Side-chain variation in a minibinder against the Lsb5 VHS domain

A helical alanine, small enough for several binder side chains to gather around it, marked the site on the target, the VHS domain of Saccharomyces cerevisiae LAS seventeen-binding protein 5. Nothing was measured experimentally; structures and binding effects alike were computational predictions.

Target sequence: TIFRIVSSRDYTLEVELAPLIQLIKADHNDYNYTVNQEEAARALRKKIKYGNRLQQSRTLDLLDLFISQGVKFTVMYNDDKLLQRLRGMATNSENSGSGEKYEPRIIKKCAAYAISWLNYITQNNLENARAYSGLYQLGQTVKQRYS

Starting binder, 94 residues: STPEEEYDLNYINNYVKLINLKRRLVNLIYAAAASGKITEEEMLELFAIKREKSDVVDNLPEEKASAAEVDQDFQDAMSALSALIRILEALAAQ

Modelled complex:
Amino acid sequence: TIFRIVSSRDYTLEVELAPLIQLIKADHNDYNYTVNQEEAARALRKKIKYGNRLQQSRTLDLLDLFISQGVKFTVMYNDDKLLQRLRGMATNSENSGSGEKYEPRIIKKCAAYAISWLNYITQNNLENARAYSGLYQLGQTVKQRYS
Amino acid sequence: STPEEEYDLNYINNYVKLINLKRRLVNLIYAAAASGKITEEEMLELFAIKREKSDVVDNLPEEKASAAEVDQDFQDAMSALSALIRILEALAAQ
């Protein structure tokens, strides 16, 4: 019944990942393994750089799911290349990997996410947590760009 | 400020509202899945979320149109998801 009510395609990714998110949240220790998070960050930033509009959009949604569910992927969230791609997209200061401008809607979606991650960090008193330092700086930069 | 800058800021502010609504809905879905049922309070929250989403989307006409486009590109999203699941499964196996 709940899945029928919320089976709109807007939320399919989030619903299908529910068991995995619950597993990750139950496991306290191993999500700081550097190599796996570096590989995940590489996959995410490549989809931002070279993906089509839907891939870019769902990549942002996936990243938000991890952040907003409190998954502390310290290495992934602080990957300099991922943060650079997010900043370049959100501030409209870089083009995609093809040399083309990102579509305006995805730029604004990325900006909204960066700001919402800053809001999440401040609302949960995470300003001093290592996992969120890169996202905090990203959100401040994006908020200033649009103020 | 220019009309373009005002439009962009308004779009971004309303999109942040959509993000907050999405997070509320995901939390509701996860709670209902964990308990195996949906309570009356959770049903009222669902209806509130749907009503609030409709109000926000009326200020974002581009998002009304794009919801159908997201569905048509679902297979690309599932491919990206599959790659990431393999990475997360490798993390869990460590």

The first mutant, p.Ile12Leu with p.Glu69Tyr, was computed to bind about as well as the start, which remained the running best. In binder helix 1, Leu12 kept isoleucine's contacts with target Ala111, Ala112 and Tyr146 but exchanged Lys108 for Ile115, apparently an even trade. Position 69, in helix 3, stayed clear of the target.

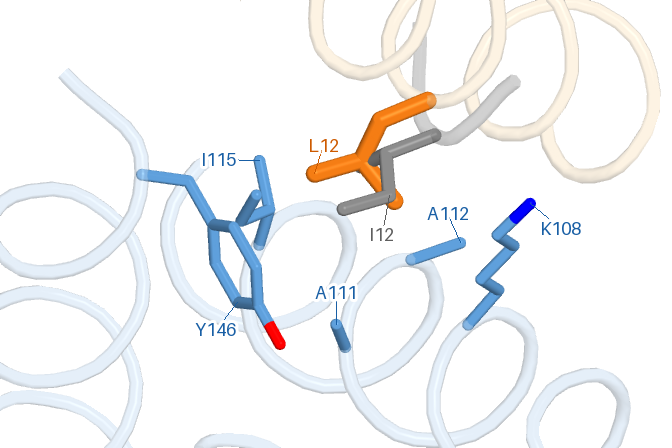
The p.Ile12Leu edit (old side chain gray, new orange) beside target Lys108, Ala112, Ile115 and Tyr146 (blue). These views use one predicted model apiece and draw its polar contacts as dashes; the discussion ignores those that don't recur across predictions.

For p.Tyr7Gln, p.Ile19Phe and p.Leu81Lys, predicted binding went down sharply. In helix 1, Tyr7 had grazed target Lys108 and Ile19 had nestled against Ala112, Tyr113 and Ser116; binder Leu81, in helix 3, had no lasting contact. No reliable complex emerged, so crowding by phenylalanine was only a possible cause.

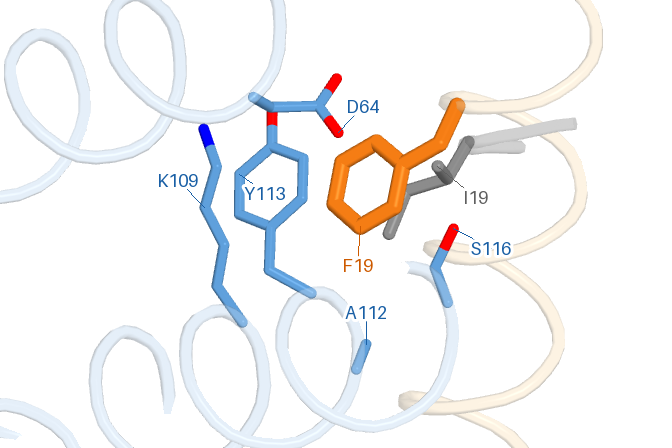
The p.Ile19Phe edit near target Ala112, Tyr113 and Ser116.

Modelled binding under p.Asp8Thr, p.Leu9Ile and p.Lys22Ala, all in helix 1, was severely impaired. The binder sat differently, with Thr8 touching target Lys108 without aspartate's salt bridge and Ile9 leaning more fully on target Tyr146. Ala22 lost lysine's salt bridges to target Glu14 and Asp64, hydrogen bond to Tyr113 and packing on Tyr11, plausibly the greatest cost.

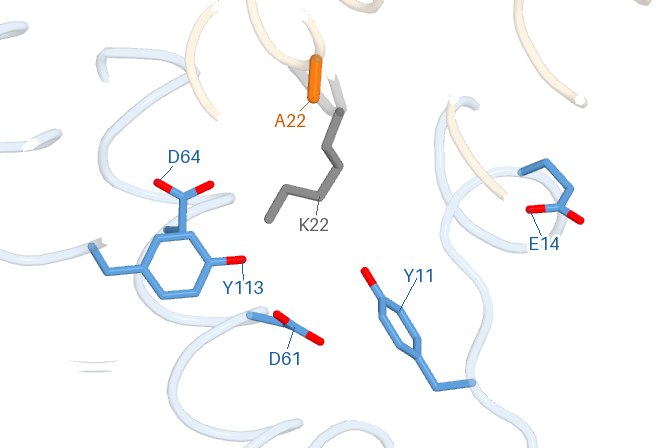
The p.Lys22Ala edit near target Glu14, Asp64 and Tyr113.

Together, p.Ile19Met, p.Lys22Val and p.Asp73Phe made predicted binding far weaker. The binder could not be placed with confidence. Valine lacked the charge that had paired Lys22 with target acids, though flexible methionine beside target Ala112, or the change at non-contacting position 73 in helix 3, may also have mattered.

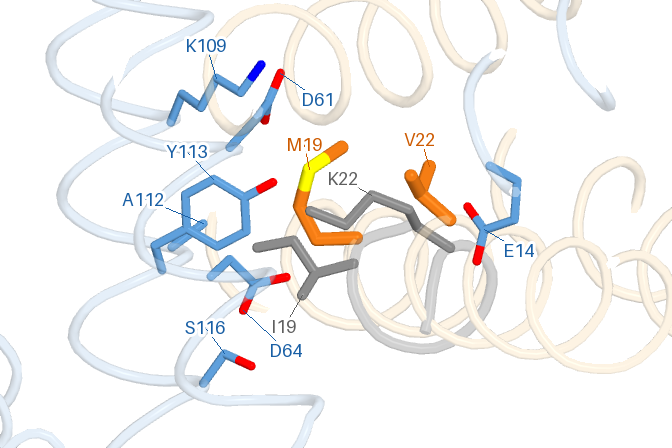
The p.Ile19Met and p.Lys22Val edits near target Glu14, Asp64 and Ala112.

With p.Leu25Met, p.Tyr30Val and p.Asp71Trp, the binder was expected to grip worse. In helix 1, Met25 kept target Tyr11 but lost Val6. Val30 touched only target Gln22, surrendering tyrosine's hydrogen bond to the Glu14 backbone and packing on Ala18, Ile21 and Gln69. In helix 3, Trp71 newly spread across target Ser8 to Thr12, evidently without compensating.

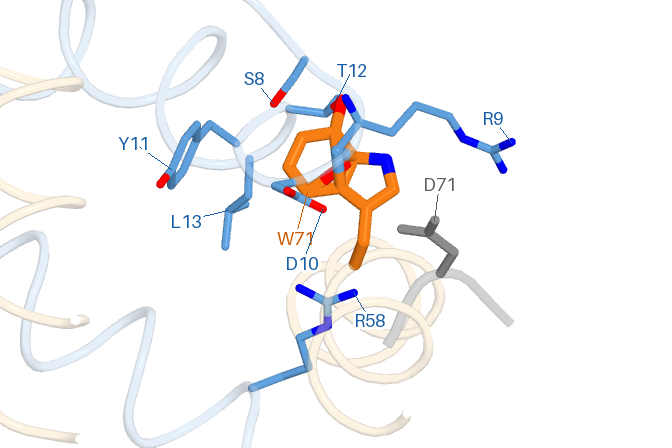
The p.Asp71Trp edit near target Ser8 to Thr12, with the old binder superimposed on the new pose.

The binder was next modified through p.Arg23Gln and p.Leu81Trp, and its predicted affinity held steady despite a different pose. In helix 1, Gln23 replaced arginine's salt bridge to target Asp64 with a hydrogen bond, kept Ser68 and lost Ser116, suggesting that a neutral donor could serve. Binder Trp81 found no stable partner.

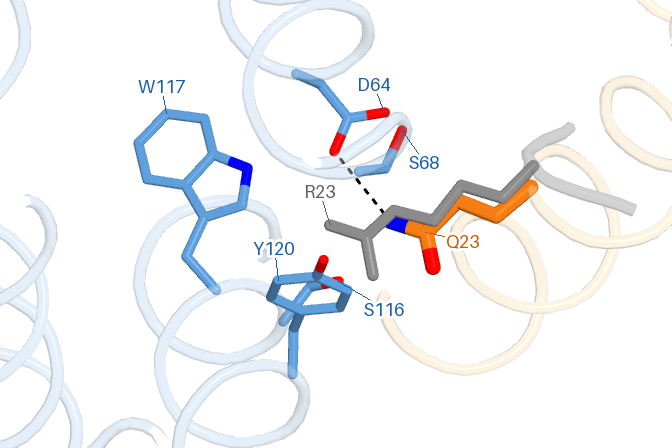
The p.Arg23Gln edit near target Asp64, Ser68 and Ser116.

Computed against the running best, still the start, p.Tyr15Met, p.Val16Thr and p.Lys22Glu were negative for binding. In helix 1, Met15 preserved contact with target Lys109 and Ala112, whereas Thr16 loosened from that alanine. Glu22 paired with target Arg9 instead of Glu14 and Asp64, which probably repelled it.

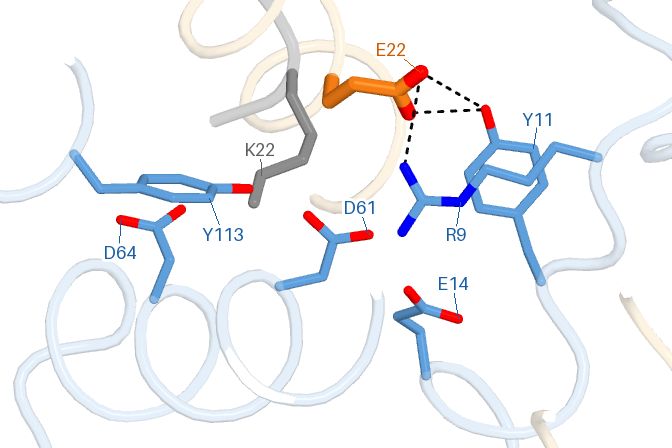
The p.Lys22Glu edit near target Arg9, Glu14 and Asp64.

For p.Ala67Arg and p.Asp71Gln, predicted binding went up, and this mutant became the running best. Neither helix 3 position held the target before or after, so their contacts offered no explanation. The pose shifted, bringing binder Val16 onto target Ile115 and binder Asp76 into a salt bridge with target Arg53.

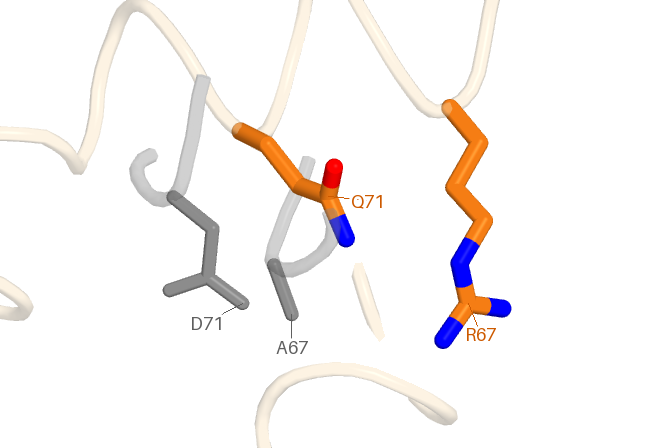
The p.Asp71Gln and p.Ala67Arg edits, with the old binder superimposed on the new pose.

Modelled binding under p.Asp8Thr, p.Leu44Glu and p.Asn59Asp was improved, and all three were carried forward. Thr8 traded a salt bridge with target Lys108 for packing on Lys108 and Tyr146. Two previously idle helix 2 positions joined the interface: Glu44 lay against target Val15, while Asp59 paired with target Arg9 and hydrogen-bonded through its backbone to Arg53. This broader footprint may have supplied the gain. Binder Lys22 meanwhile switched its charge pairing to target Asp61.

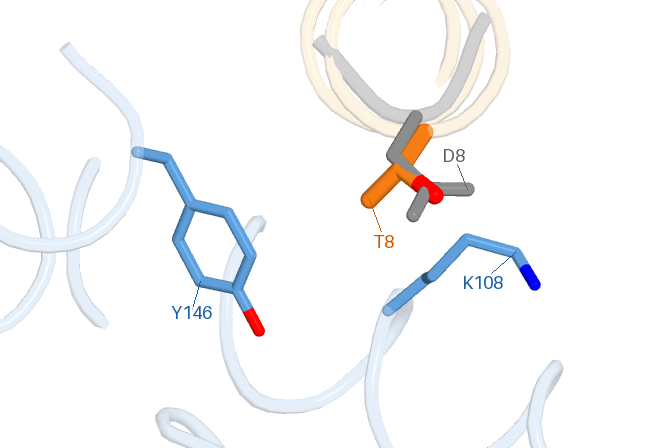
The p.Asp8Thr edit near target Lys108 and Tyr146.

Combining p.Leu9Ile and p.Glu62Ile made predicted binding weaker. Ile9 settled against target Tyr146, but Ile62, in a binder loop, lost glutamate's packing on target Arg105 and salt bridge to Lys108. A hydrophobic side chain left without a target partner was a plausible liability.

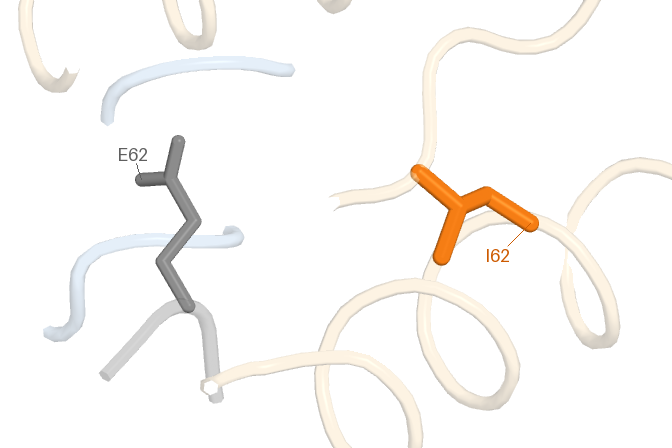
The p.Glu62Ile edit, with the old binder superimposed on the new pose.

With p.Leu9Ile, p.Glu62Ile and p.Gln71Asp, the expected grip was also worse than that of the running best. Ile9 again met target Tyr146, and Ile62 remained detached. The restored Asp71 reached target Arg105 and formed a salt bridge with Lys108, but this did not rescue the mutant.

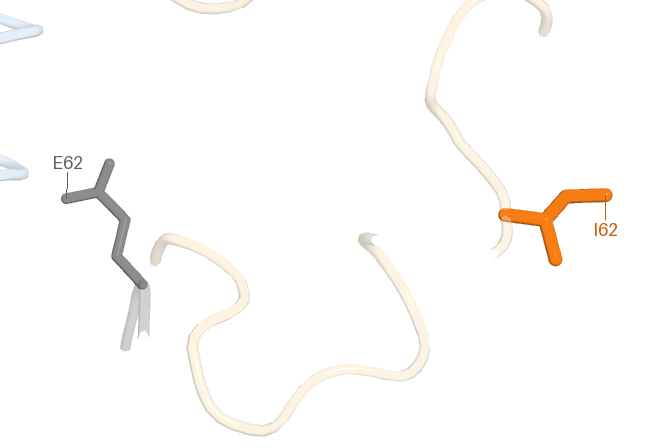
The p.Glu62Ile edit, with the old binder overlaid on this mutant's pose.

When the binder was modified through p.Pro61Asp, p.Glu62Ile and p.Arg67Ala, its predicted affinity rose, giving a new running best. This time Ile62 rested on target Pro104, Arg105 and Lys108, whose aliphatic portions suit a nonpolar neighbour. Binder position 61 still only brushed target Arg105, and position 67 remained uninvolved. Removing proline may have let the loop seat the isoleucine, but no mutant isolated that effect, and p.Leu9Ile was also absent.

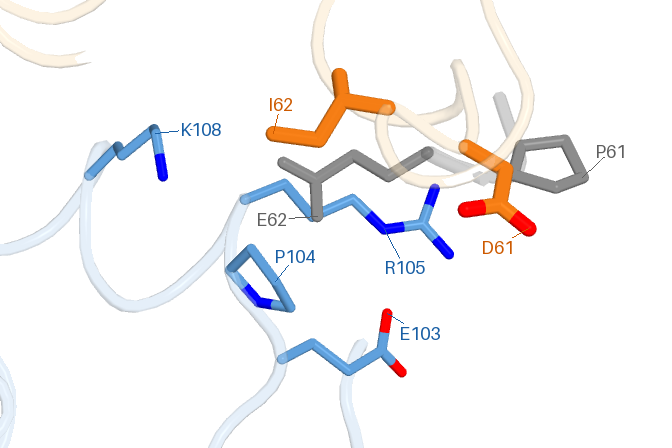
The p.Glu62Ile and p.Pro61Asp edits near target Pro104, Arg105 and Lys108.

The computed outcome of p.Arg51Gln, p.Asp58Asn and p.Asp59Asn was flat, and they were not retained. Neutralizing these helix 2 residues removed salt bridges to target Asp61, Lys109, Arg9 and Arg53. It also relieved like-charge encounters of binder Arg51 with target Arg58 and binder Asp58 with target Asp61, so the effects may have cancelled.

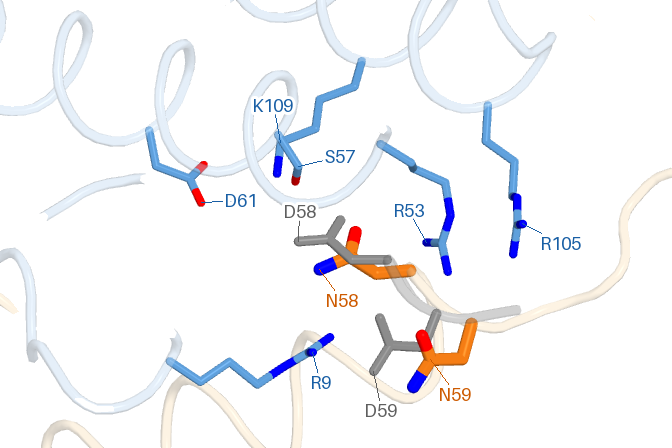
The p.Asp58Asn and p.Asp59Asn edits near target Arg9, Arg53, Asp61 and Lys109.

For p.Tyr30Leu, p.Glu41Ala and p.Arg51Gln, predicted binding stayed put, as did the running best. Leu30 lost the hydrogen bond to the target Glu14 backbone and only skimmed Ala18 and Gln69. Gln51 shed both attraction and repulsion, and position 41, in helix 2, remained outside the interface. New packing of binder Asp55 and Asp58 against target Arg9 and Lys109 perhaps offset the losses.

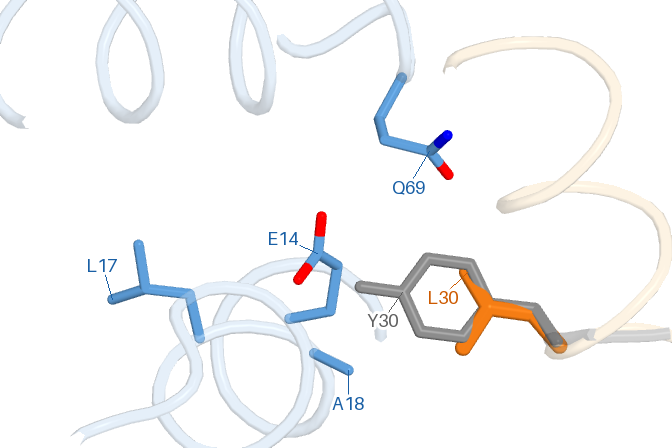
The p.Tyr30Leu edit near target Glu14, Ala18 and Gln69.

Modelled binding under p.Tyr15Trp, p.Lys22Asn and p.Leu60Tyr was greatly impaired, with no dependable pose. Tyr15 had hydrogen-bonded to target Lys109, Lys22 had engaged target Asp61 and Tyr113, and the loop backbone of Leu60 had bonded to target Arg105. Lost charge, added bulk or both could have been responsible.

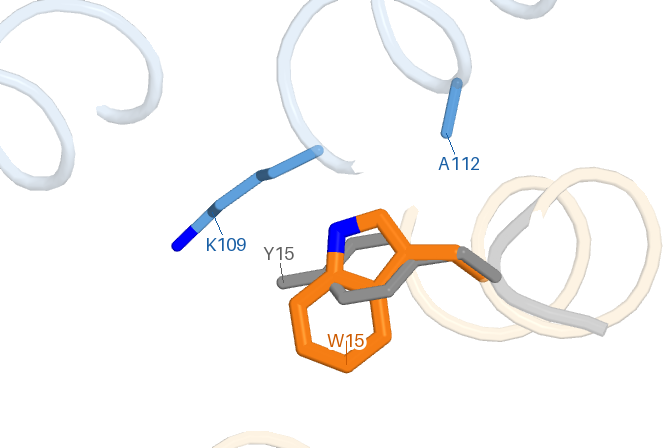
The p.Tyr15Trp edit near target Lys109 and Ala112.

The best design overall was the twelfth mutant, predicted to bind far better than the start and modelled with a confident interface. It carried p.Asp8Thr, p.Leu44Glu, p.Asn59Asp, p.Pro61Asp, p.Glu62Ile and p.Asp71Gln, position 67 having returned to alanine.

Final sequence: STPEEEYTLNYINNYVKLINLKRRLVNLIYAAAASGKITEEEMEELFAIKREKSDVVDDLDIEKASAAEVQQDFQDAMSALSALIRILEALAAQ

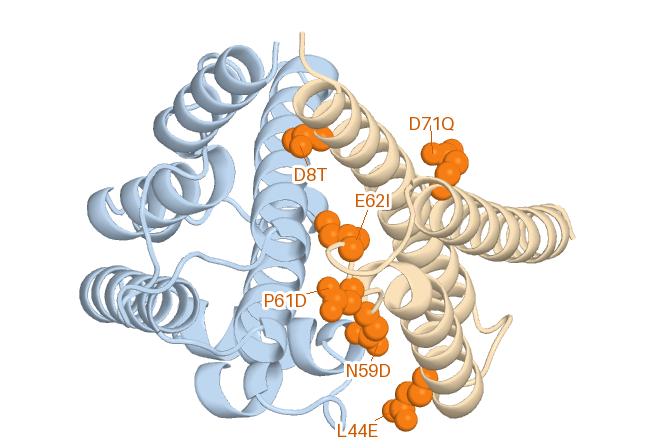
The final complex, with the target pale blue, the binder pale orange and side chains differing from the start as orange spheres.

The predictions favored a first helix presenting aliphatic side chains at positions 12, 16 and 19, together with Tyr15, around target Ala112. Further along, they favored lysine at 22 facing the target's acids and a hydrogen-bond donor at 23 for target Asp64. The better designs added Thr8 against target Lys108 and Tyr146, Glu44 against target Val15, and Asp59 beside target Arg9 and Arg53, although several helix 2 charges could be neutralized together. Loop Ile62 was favored only in a combination that seated it by target Pro104. Every mutant replacing Lys22 or Ile19, or introducing Ile9, fared worse, so the predictions argued against those changes, with the caution that none was tested alone.